Scientist: A tyrosine sits on a strand of our target, a CopY/TcrY family copper transport repressor from Lachnospiraceae, amid hydrophobic and acidic residues.

The target sequence, possibly a single domain, is: MRYDYKYRINNKDKGDLAMELKELTSAEQVVMKCIWDYGKDMPLQQLIENLKQDYGKDYKRTTIRTFVLHLEEKGYVTTYQIGKYSYINYLIEEQDYKEQELEKTKNFWYKESGFDLVKTLYKGKLNEGKLKKLKKLLEEIDD

The starting 64-residue minibinder is: ERRAFRRRFTKLVRAAEIFLKPGSPEYDELVAFARENAYTLEGFRRVVEYHREAVRRARRRARQ

Predicted starting complex, target first:
Amino acid sequence: MRYDYKYRINNKDKGDLAMELKELTSAEQVVMKCIWDYGKDMPLQQLIENLKQDYGKDYKRTTIRTFVLHLEEKGYVTTYQIGKYSYINYLIEEQDYKEQELEKTKNFWYKESGFDLVKTLYKGKLNEGKLKKLKKLLEEIDD
Amino acid sequence: ERRAFRRRFTKLVRAAEIFLKPGSPEYDELVAFARENAYTLEGFRRVVEYHREAVRRARRRARQ
């Protein structure tokens, strides 16, 4: 069975469909992490407080509004207002972002090898026998 | 009210265009759903949930 050929064609089609999520700066990742951890209808004031409490980021309100605007421009969130209060909803699931970032890491640092990625992740915890089993298992999944 | 709809709908369409390609099934369905539902805040929230599912579906289709 020729799963490699089919998977390669499908990956090329993903590029043509512009499915790539926009990159986030380190600061934007922290902001998005707070939004994902909170969930739906996050008040802007709550984001300010959580960034300080959970990540030690004591940003001014205007700075956080700018982060949220940039995230909205990148398609990660949308906002609404009730009176003077602003609320944030994420538009991209955290899992989808994590999958893309892991794929980029695998492709850039590990020459597209899921085995090499996992071998690095568990360095020192796998003997030669376990490494052989892991490699065989991953080849069966890709096949 | 009409102004609130226009703002909500405009935001939803702009967001859809960032990740979902115009003309794709996921984009067309999302925009149609938003047109019917963005008149109220509750409808806007439902479109937000629909958007997450649309992106998930589009990514699955691209992998197959």
């Amino acid at each position: 069975m020729r799963y490699d050929y089919k998977y390669r064609i499908n990956n090329k089609d993903k590029g043509d469909l512009a499915m790539e999520l926009k990159e986030l700066t380190s600061a934007e990742q922290v902001v998005m992490k707070c939004i994902w951890d909170y969930g739906k209808d996050m008040p802007l004031q709550q984001l300010i407080e959580n960034l300080k409490q959970d990540y030690g980021k004591d940003y001014k309100r205007t700075t956080i509004r700018t982060f949220v605007l940039h995230l909205e421009e990148k398609g990660y969130v949308t906002t609404y207002q009730i009176g003077k209060y602003s609320y944030i909803n994420y538009l991209i699931e955290e899992q989808d972002y994590k999958e893309q970032e892991l794929e980029k890491t695998k492709n850039f640092w590990y020459k597209e090898s899921g085995f090499d990625l996992v071998k690095t992740l568990y360095k020192g915890k796998l003997n030669e026998g376990k490494l052989k089993k892991l490699k065989k298992l991953l080849e069966e999944i890709d096949d | 009210e009409r102004r609130a709809f226009r703002r909500r709908f405009t935001k939803l369409v702009r967001a859809a265009e960032i990740f979902l390609k115009p003309g794709s099934p996921e984009y067309d369905e999302l925009v149609a759903f938003a047109r019917e539902n963005a008149y109220t805040l509750e409808g806007f929230r439902r479109v937000v949930e629909y958007h997450r599912e649309a992106v998930r579906r589009a990514r699955r289709r691209a992998r197959q």

How do they meet?

Colleague: The binder's first and third helices cover a site running from that tyrosine, target Y80, past L91 to M19. Every structure and effect described here comes from computational prediction rather than measurement.

Scientist: Binder F44 rests on target T78 and Y80, and binder R63 forms a salt bridge with target E99. What would you expect F44→Y with R63→S to do to binding strength?

Colleague: Probably little, so the starting design remains the current lead. Binder Y44 keeps the same partners, while S63 loses the bridge and binder L41 slips off target I82. An aromatic ring may suffice at 44, and that bridge looks dispensable.

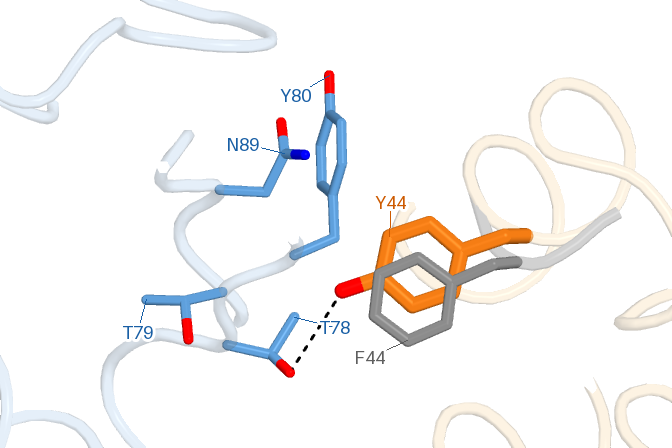
F44→Y is shown with the old side chain gray, the new one orange, and target T78, T79, Y80 and N89 blue. In every panel, a dashed line is a polar contact in that particular model; only those that persist from model to model count as bonds in the text.

Scientist: Binder L41 lies against target Y80 and I82, while binder R52 hydrogen-bonds to target Y90's backbone and touches L91 and E93. Do L41→E and R52→P reduce the predicted hold?

Colleague: Yes, greatly, and no reliable bound arrangement emerges. Proline probably disrupts the third helix, and glutamate puts charge on a hydrophobic patch.

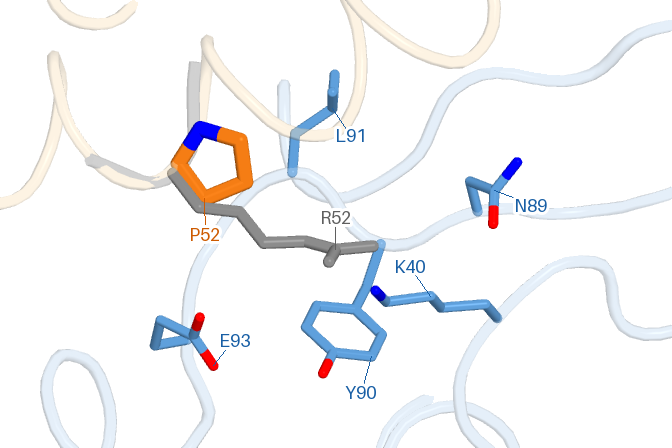
R52→P is overlaid on the earlier pose near target Y90, L91 and E93.

Scientist: Binder K11 pairs with target E72 and hydrogen-bonds to T79, while binder R59 grazes target M19, L21, D96 and Q100. Do K11→N and R59→H leave predicted affinity intact?

Colleague: No, it drops sharply, and the binder's placement becomes uncertain. Asparagine presumably lacks the reach and charge to replace lysine, though the histidine may contribute.

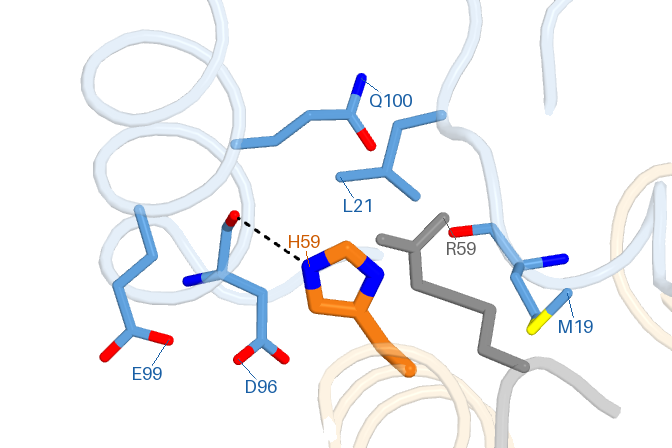
R59→H appears with target M19, L21, D96 and Q100.

Scientist: Binder A15 brushes target L91, and binder R45 makes a salt bridge to target D41 and a hydrogen bond to Y80. What should A15→L with R45→S do to binding?

Colleague: They are predicted to weaken it severely, leaving no dependable complex. Serine cannot keep the salt bridge, and leucine may crowd a space suited to alanine.

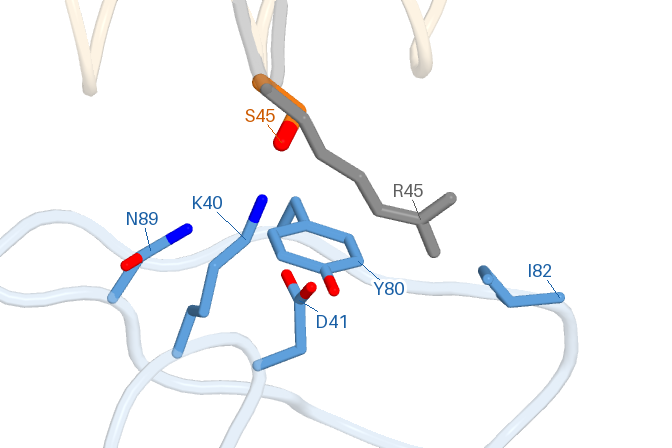
R45→S appears with target D41, Y80 and N89.

Scientist: Binder E17, in the first helix, has no lasting target contact, and binder K21, in the following loop, skims target A18. Do E17→K and K21→V loosen the modelled hold?

Colleague: No, it becomes firmer, and this design becomes the current lead, carrying both forward. Neither new side chain touches the target consistently, so their contacts don't explain the gain.

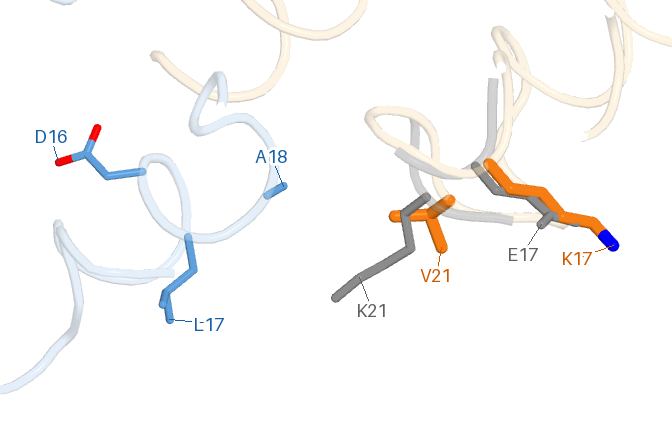
K21→V and E17→K appear with target D16, L17 and A18.

Scientist: Binder F5 and E26, in the first and second helices, have no regular target partners. Does computed affinity survive F5→A with E26→D?

Colleague: No, it falls steeply, with no clear docking position. Interface contacts offer no explanation. Losing a large side chain and introducing aspartate, a poorer helix former, may destabilize the binder itself.

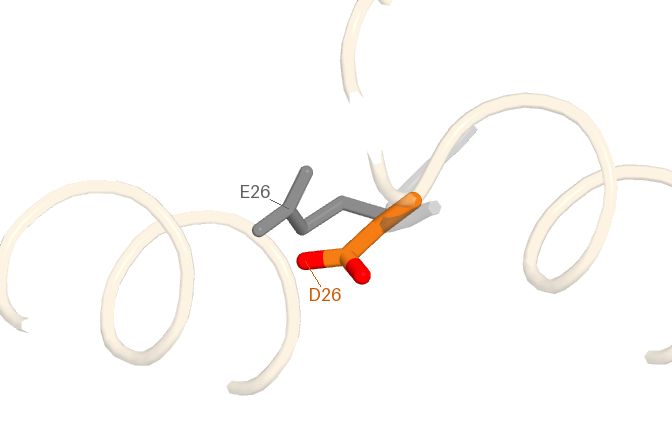
E26→D is overlaid on the earlier pose, with no target residue close enough to draw.

Scientist: In the current lead, binder F19 nestles against target E20, L21, K22, G75 and I92, and binder A15 still brushes target L91. What do you expect from A15→P with F19→M?

Colleague: Much weaker predicted binding, without a trustworthy arrangement. Proline likely distorts the first helix, so this says little about methionine alone.

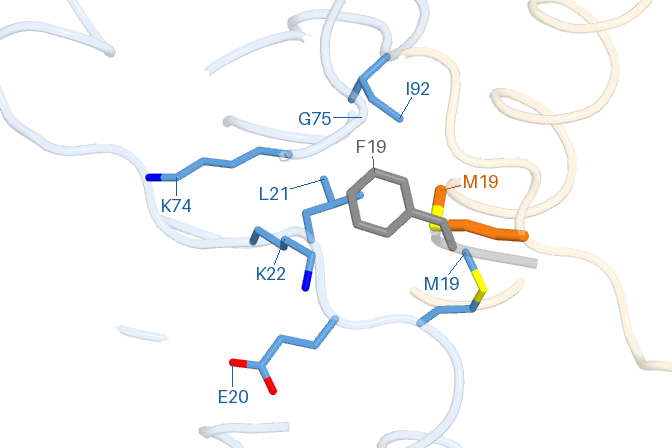
F19→M is overlaid on the earlier pose near target L21, K22, G75 and I92.

Scientist: F19→N changes that same binder ring, while F9→L changes a first-helix residue without a steady target partner. Do they reduce the predicted hold?

Colleague: Yes, by a lot, and the binder has no definite placement. Asparagine is probably too small to cover the ring's patch, and leucine might alter the binder's internal packing.

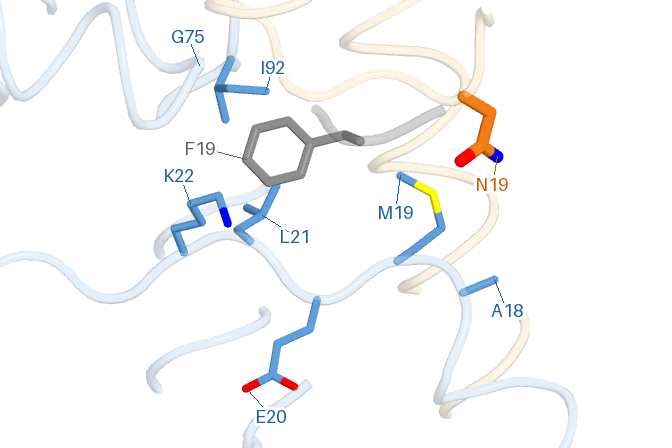
F19→N is overlaid on the earlier pose near target E20, L21, K22 and I92.

Scientist: Binder R45 pairs with target D41, while binder R52 lies along target Y90, L91 and E93, near the like charge of target K40. Do R45→H and R52→Y preserve modelled affinity?

Colleague: No, it drops heavily, and no convincing complex forms. Any relief from repulsion seems outweighed by replacing two long hydrogen-bond donors with stiff, largely neutral rings.

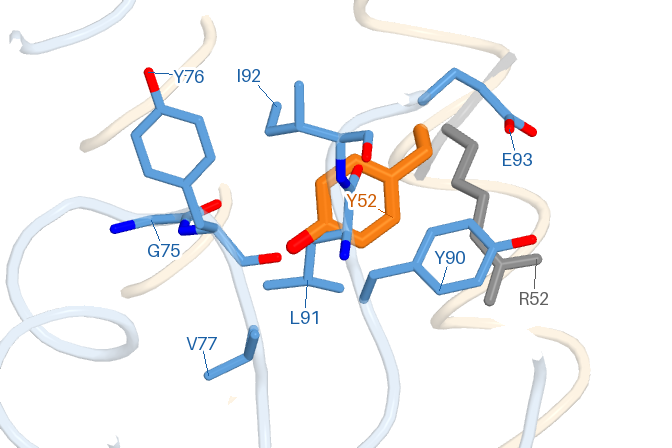
R52→Y is overlaid on the earlier pose near target Y90, L91 and E93.

Scientist: Binder K11 links target E72 and T79, and binder H51 leans on target L91. What would K11→R with H51→L do to binding?

Colleague: They are expected to weaken it greatly, leaving the docking unresolved. Arginine keeps the charge, so perhaps its broader tip fits poorly, or leucine cannot stand in for the histidine ring.

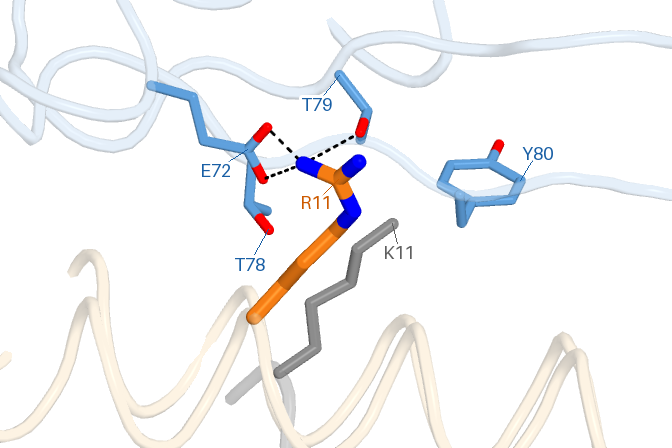
K11→R appears with target E72, T78, T79 and Y80.

Scientist: Near the binder's end, A62 touches target M19 and R63 pairs with target E99. Do A62→F and R63→Y lessen the computed hold?

Colleague: Yes, drastically, with no credible bound position. Since an earlier design tolerates losing that salt bridge, added aromatic bulk is the likelier cause.

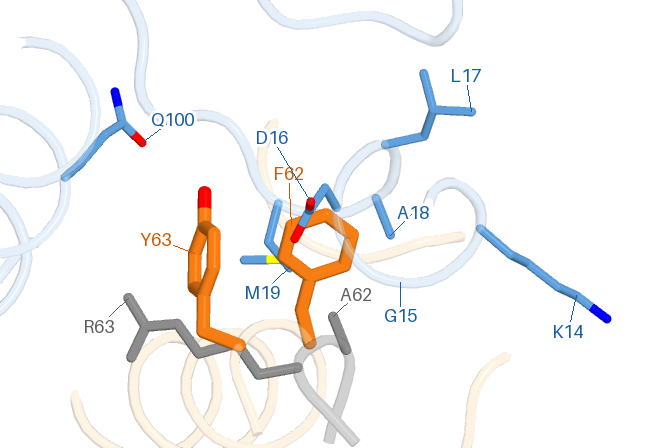
A62→F and R63→Y are overlaid on the earlier pose near target A18, M19 and Q100.

Scientist: Binder R52 bonds to target Y90's backbone, and binder A62 meets target M19. Is predicted affinity intact after R52→S and A62→H?

Colleague: No, it is far lower, and the new contacts cannot be trusted. Serine probably cannot reach that backbone, while histidine may be too bulky beside the methionine.

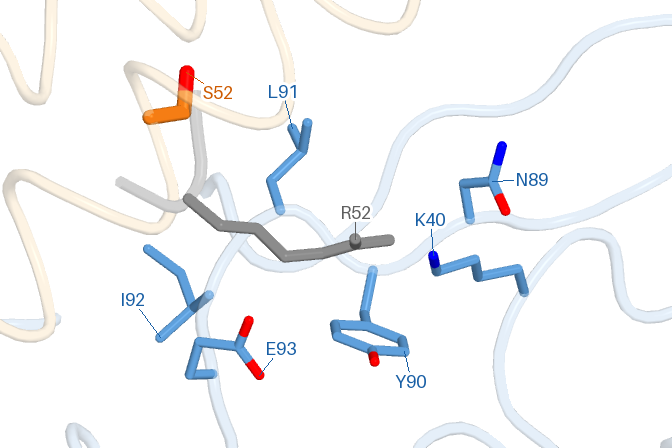
R52→S is overlaid on the earlier pose near target K40, Y90, L91 and E93.

Scientist: Binder H51 sits against target L91, and binder R56 only skirts target E93 and D96. How should H51→I with R56→Q affect binding?

Colleague: The prediction is much weaker binding, with no settled arrangement. An aliphatic side chain may again be a poor replacement for histidine, though losing positive charge near two acids could also matter.

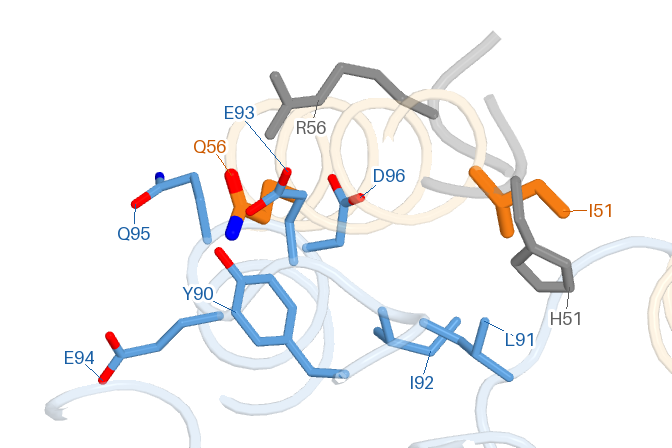
H51→I and R56→Q are overlaid on the earlier pose near target L91, E93 and D96.

Scientist: Binder K11 and R63 form salt bridges with target E72 and E99, respectively. Do K11→W and R63→Y reduce the modelled hold?

Colleague: Yes, severely, and the binder cannot be placed reliably. Tryptophan cannot reproduce lysine's charged tip, a plausible cause, although R63→Y has no separate test to clear it.

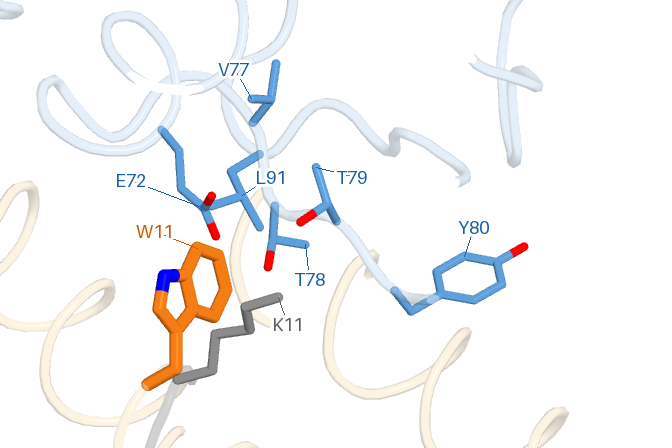
K11→W is overlaid on the earlier pose near target E72, T79 and Y80.

Scientist: Binder F19 covers target E20, L21, K22, G75 and I92, while binder loop residue Y39 has no persistent target contact. Do F19→H and Y39→H leave predicted affinity intact?

Colleague: It actually increases, and both substitutions join the current lead. Binder H19 keeps that packing except for target E20 and adds a hydrogen bond to target K22's backbone, while binder H39 gains no partner. A ring that both packs and hydrogen-bonds plausibly suits this loop, but neither substitution is tested alone.

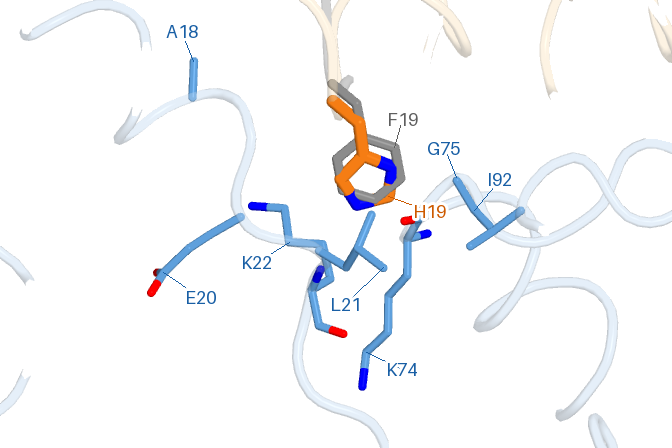
F19→H appears with target L21, K22, G75 and I92.

Scientist: Binder V48 fits against target N89 and L91. Binder R59 now touches target L21 and D96 and hydrogen-bonds to Q100 and the M19 backbone. What do you expect from V48→L with R59→I?

Colleague: A large loss of predicted binding. The binder shifts, its L48 merely grazing target L134, its I59 finding no steady partner, and its I18 and H19 each losing a contact. Leucine may overfill valine's space, and isoleucine cannot supply arginine's hydrogen bonds.

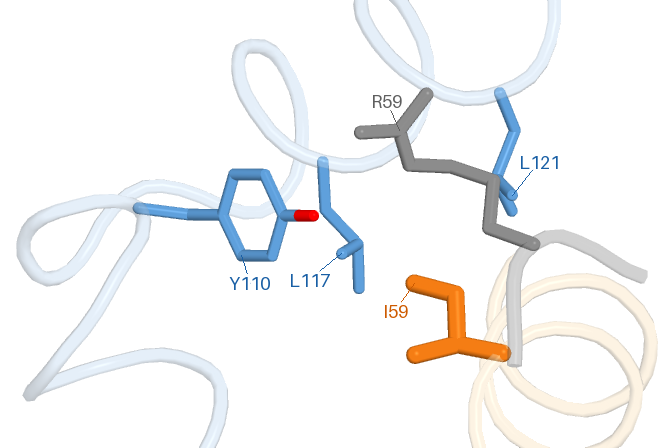
R59→I appears with target Y110, L117 and L121, with the old binder overlaid on the new pose.

Scientist: Binder loop residue L20 lightly contacts target A18 and M19, and binder R45 engages target D41 and Y80. Do L20→F and R45→I weaken the computed hold?

Colleague: Yes, greatly. Binder F20 settles against target M19, but binder I45 only grazes target D41, Y80 and N89. Other contacts rearrange, with binder H19 gaining a hydrogen bond to target G75's backbone and binder K11 losing its own to target T79's. Losing arginine's salt bridge and hydrogen bond probably outweighs the gains.

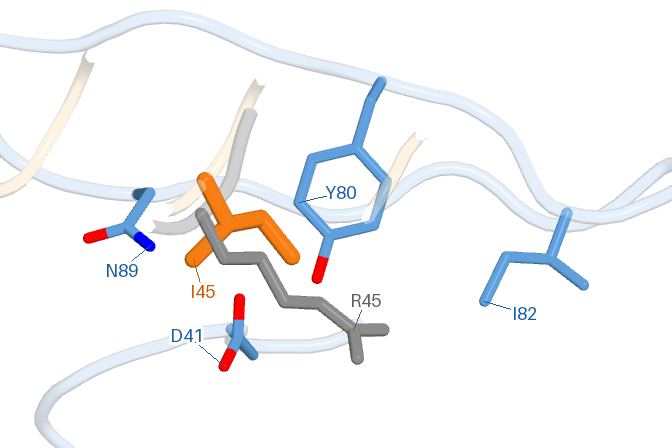
R45→I appears with target D41, Y80, I82 and N89.

Scientist: Binder L41 and F44 together cover target T78, Y80 and I82. Does modelled affinity withstand L41→T and F44→R?

Colleague: No, it plunges, and no well-defined complex remains. A small polar residue and a charged one probably strip the hydrophobic cover from the target's tyrosine.

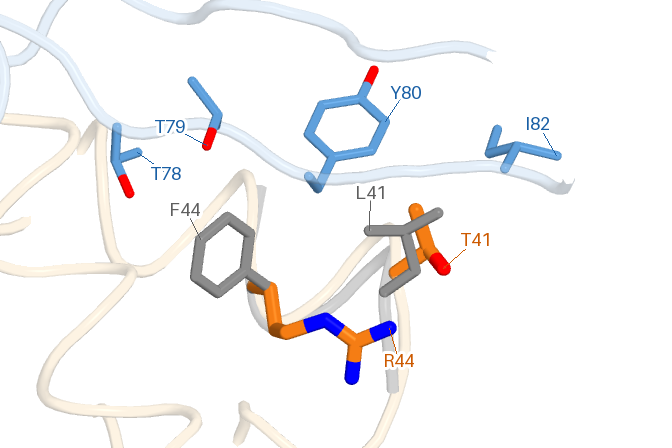
F44→R and L41→T are overlaid on the earlier pose near target T78, Y80 and I82.

Scientist: Which design comes out best overall?

Colleague: The one carrying E17→K, K21→V, F19→H and Y39→H, predicted to bind far better than the start. Its interface is modelled with confidence, and here binder V21 rests against target G15 and A18.

Its sequence is: ERRAFRRRFTKLVRAAKIHLVPGSPEYDELVAFARENAHTLEGFRRVVEYHREAVRRARRRARQ

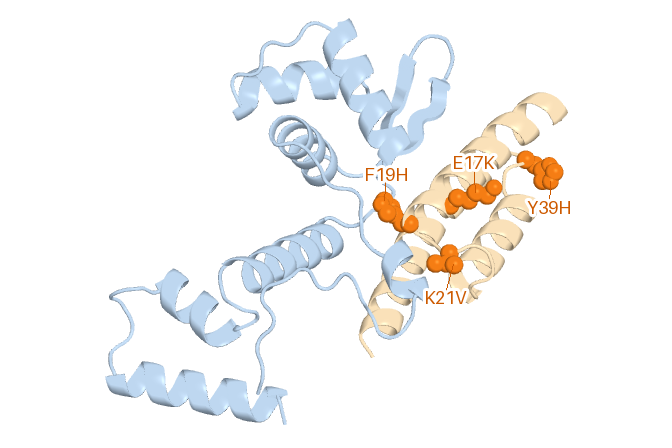
The whole final complex shows the target in pale blue and the binder in pale orange, with side chains changed from the start as orange spheres.

Scientist: What does this target want from a binder?

Colleague: The predictions favor hydrophobic cover for target Y80, from leucine at binder position 41 and phenylalanine or tyrosine at 44, with compact binder V48 and the H51 ring against target L91. They also favor a ring at binder position 19, where histidine can add a backbone hydrogen bond.

Around that packing, they favor long, basic side chains with specific partners: binder K11 for target E72 and T79, binder R45 for target D41 and Y80, binder R52 for target Y90's backbone, and binder R59 for target M19 and Q100. The salt bridge from binder R63 appears optional.

They disfavor prolines within the contacting helices, bulky rings at binder position 62, polar replacements around the target's tyrosine, and swapping out those four basic residues. Even positions without target contacts can matter. Because the substitutions all come in pairs, each preference for a single position remains an inference.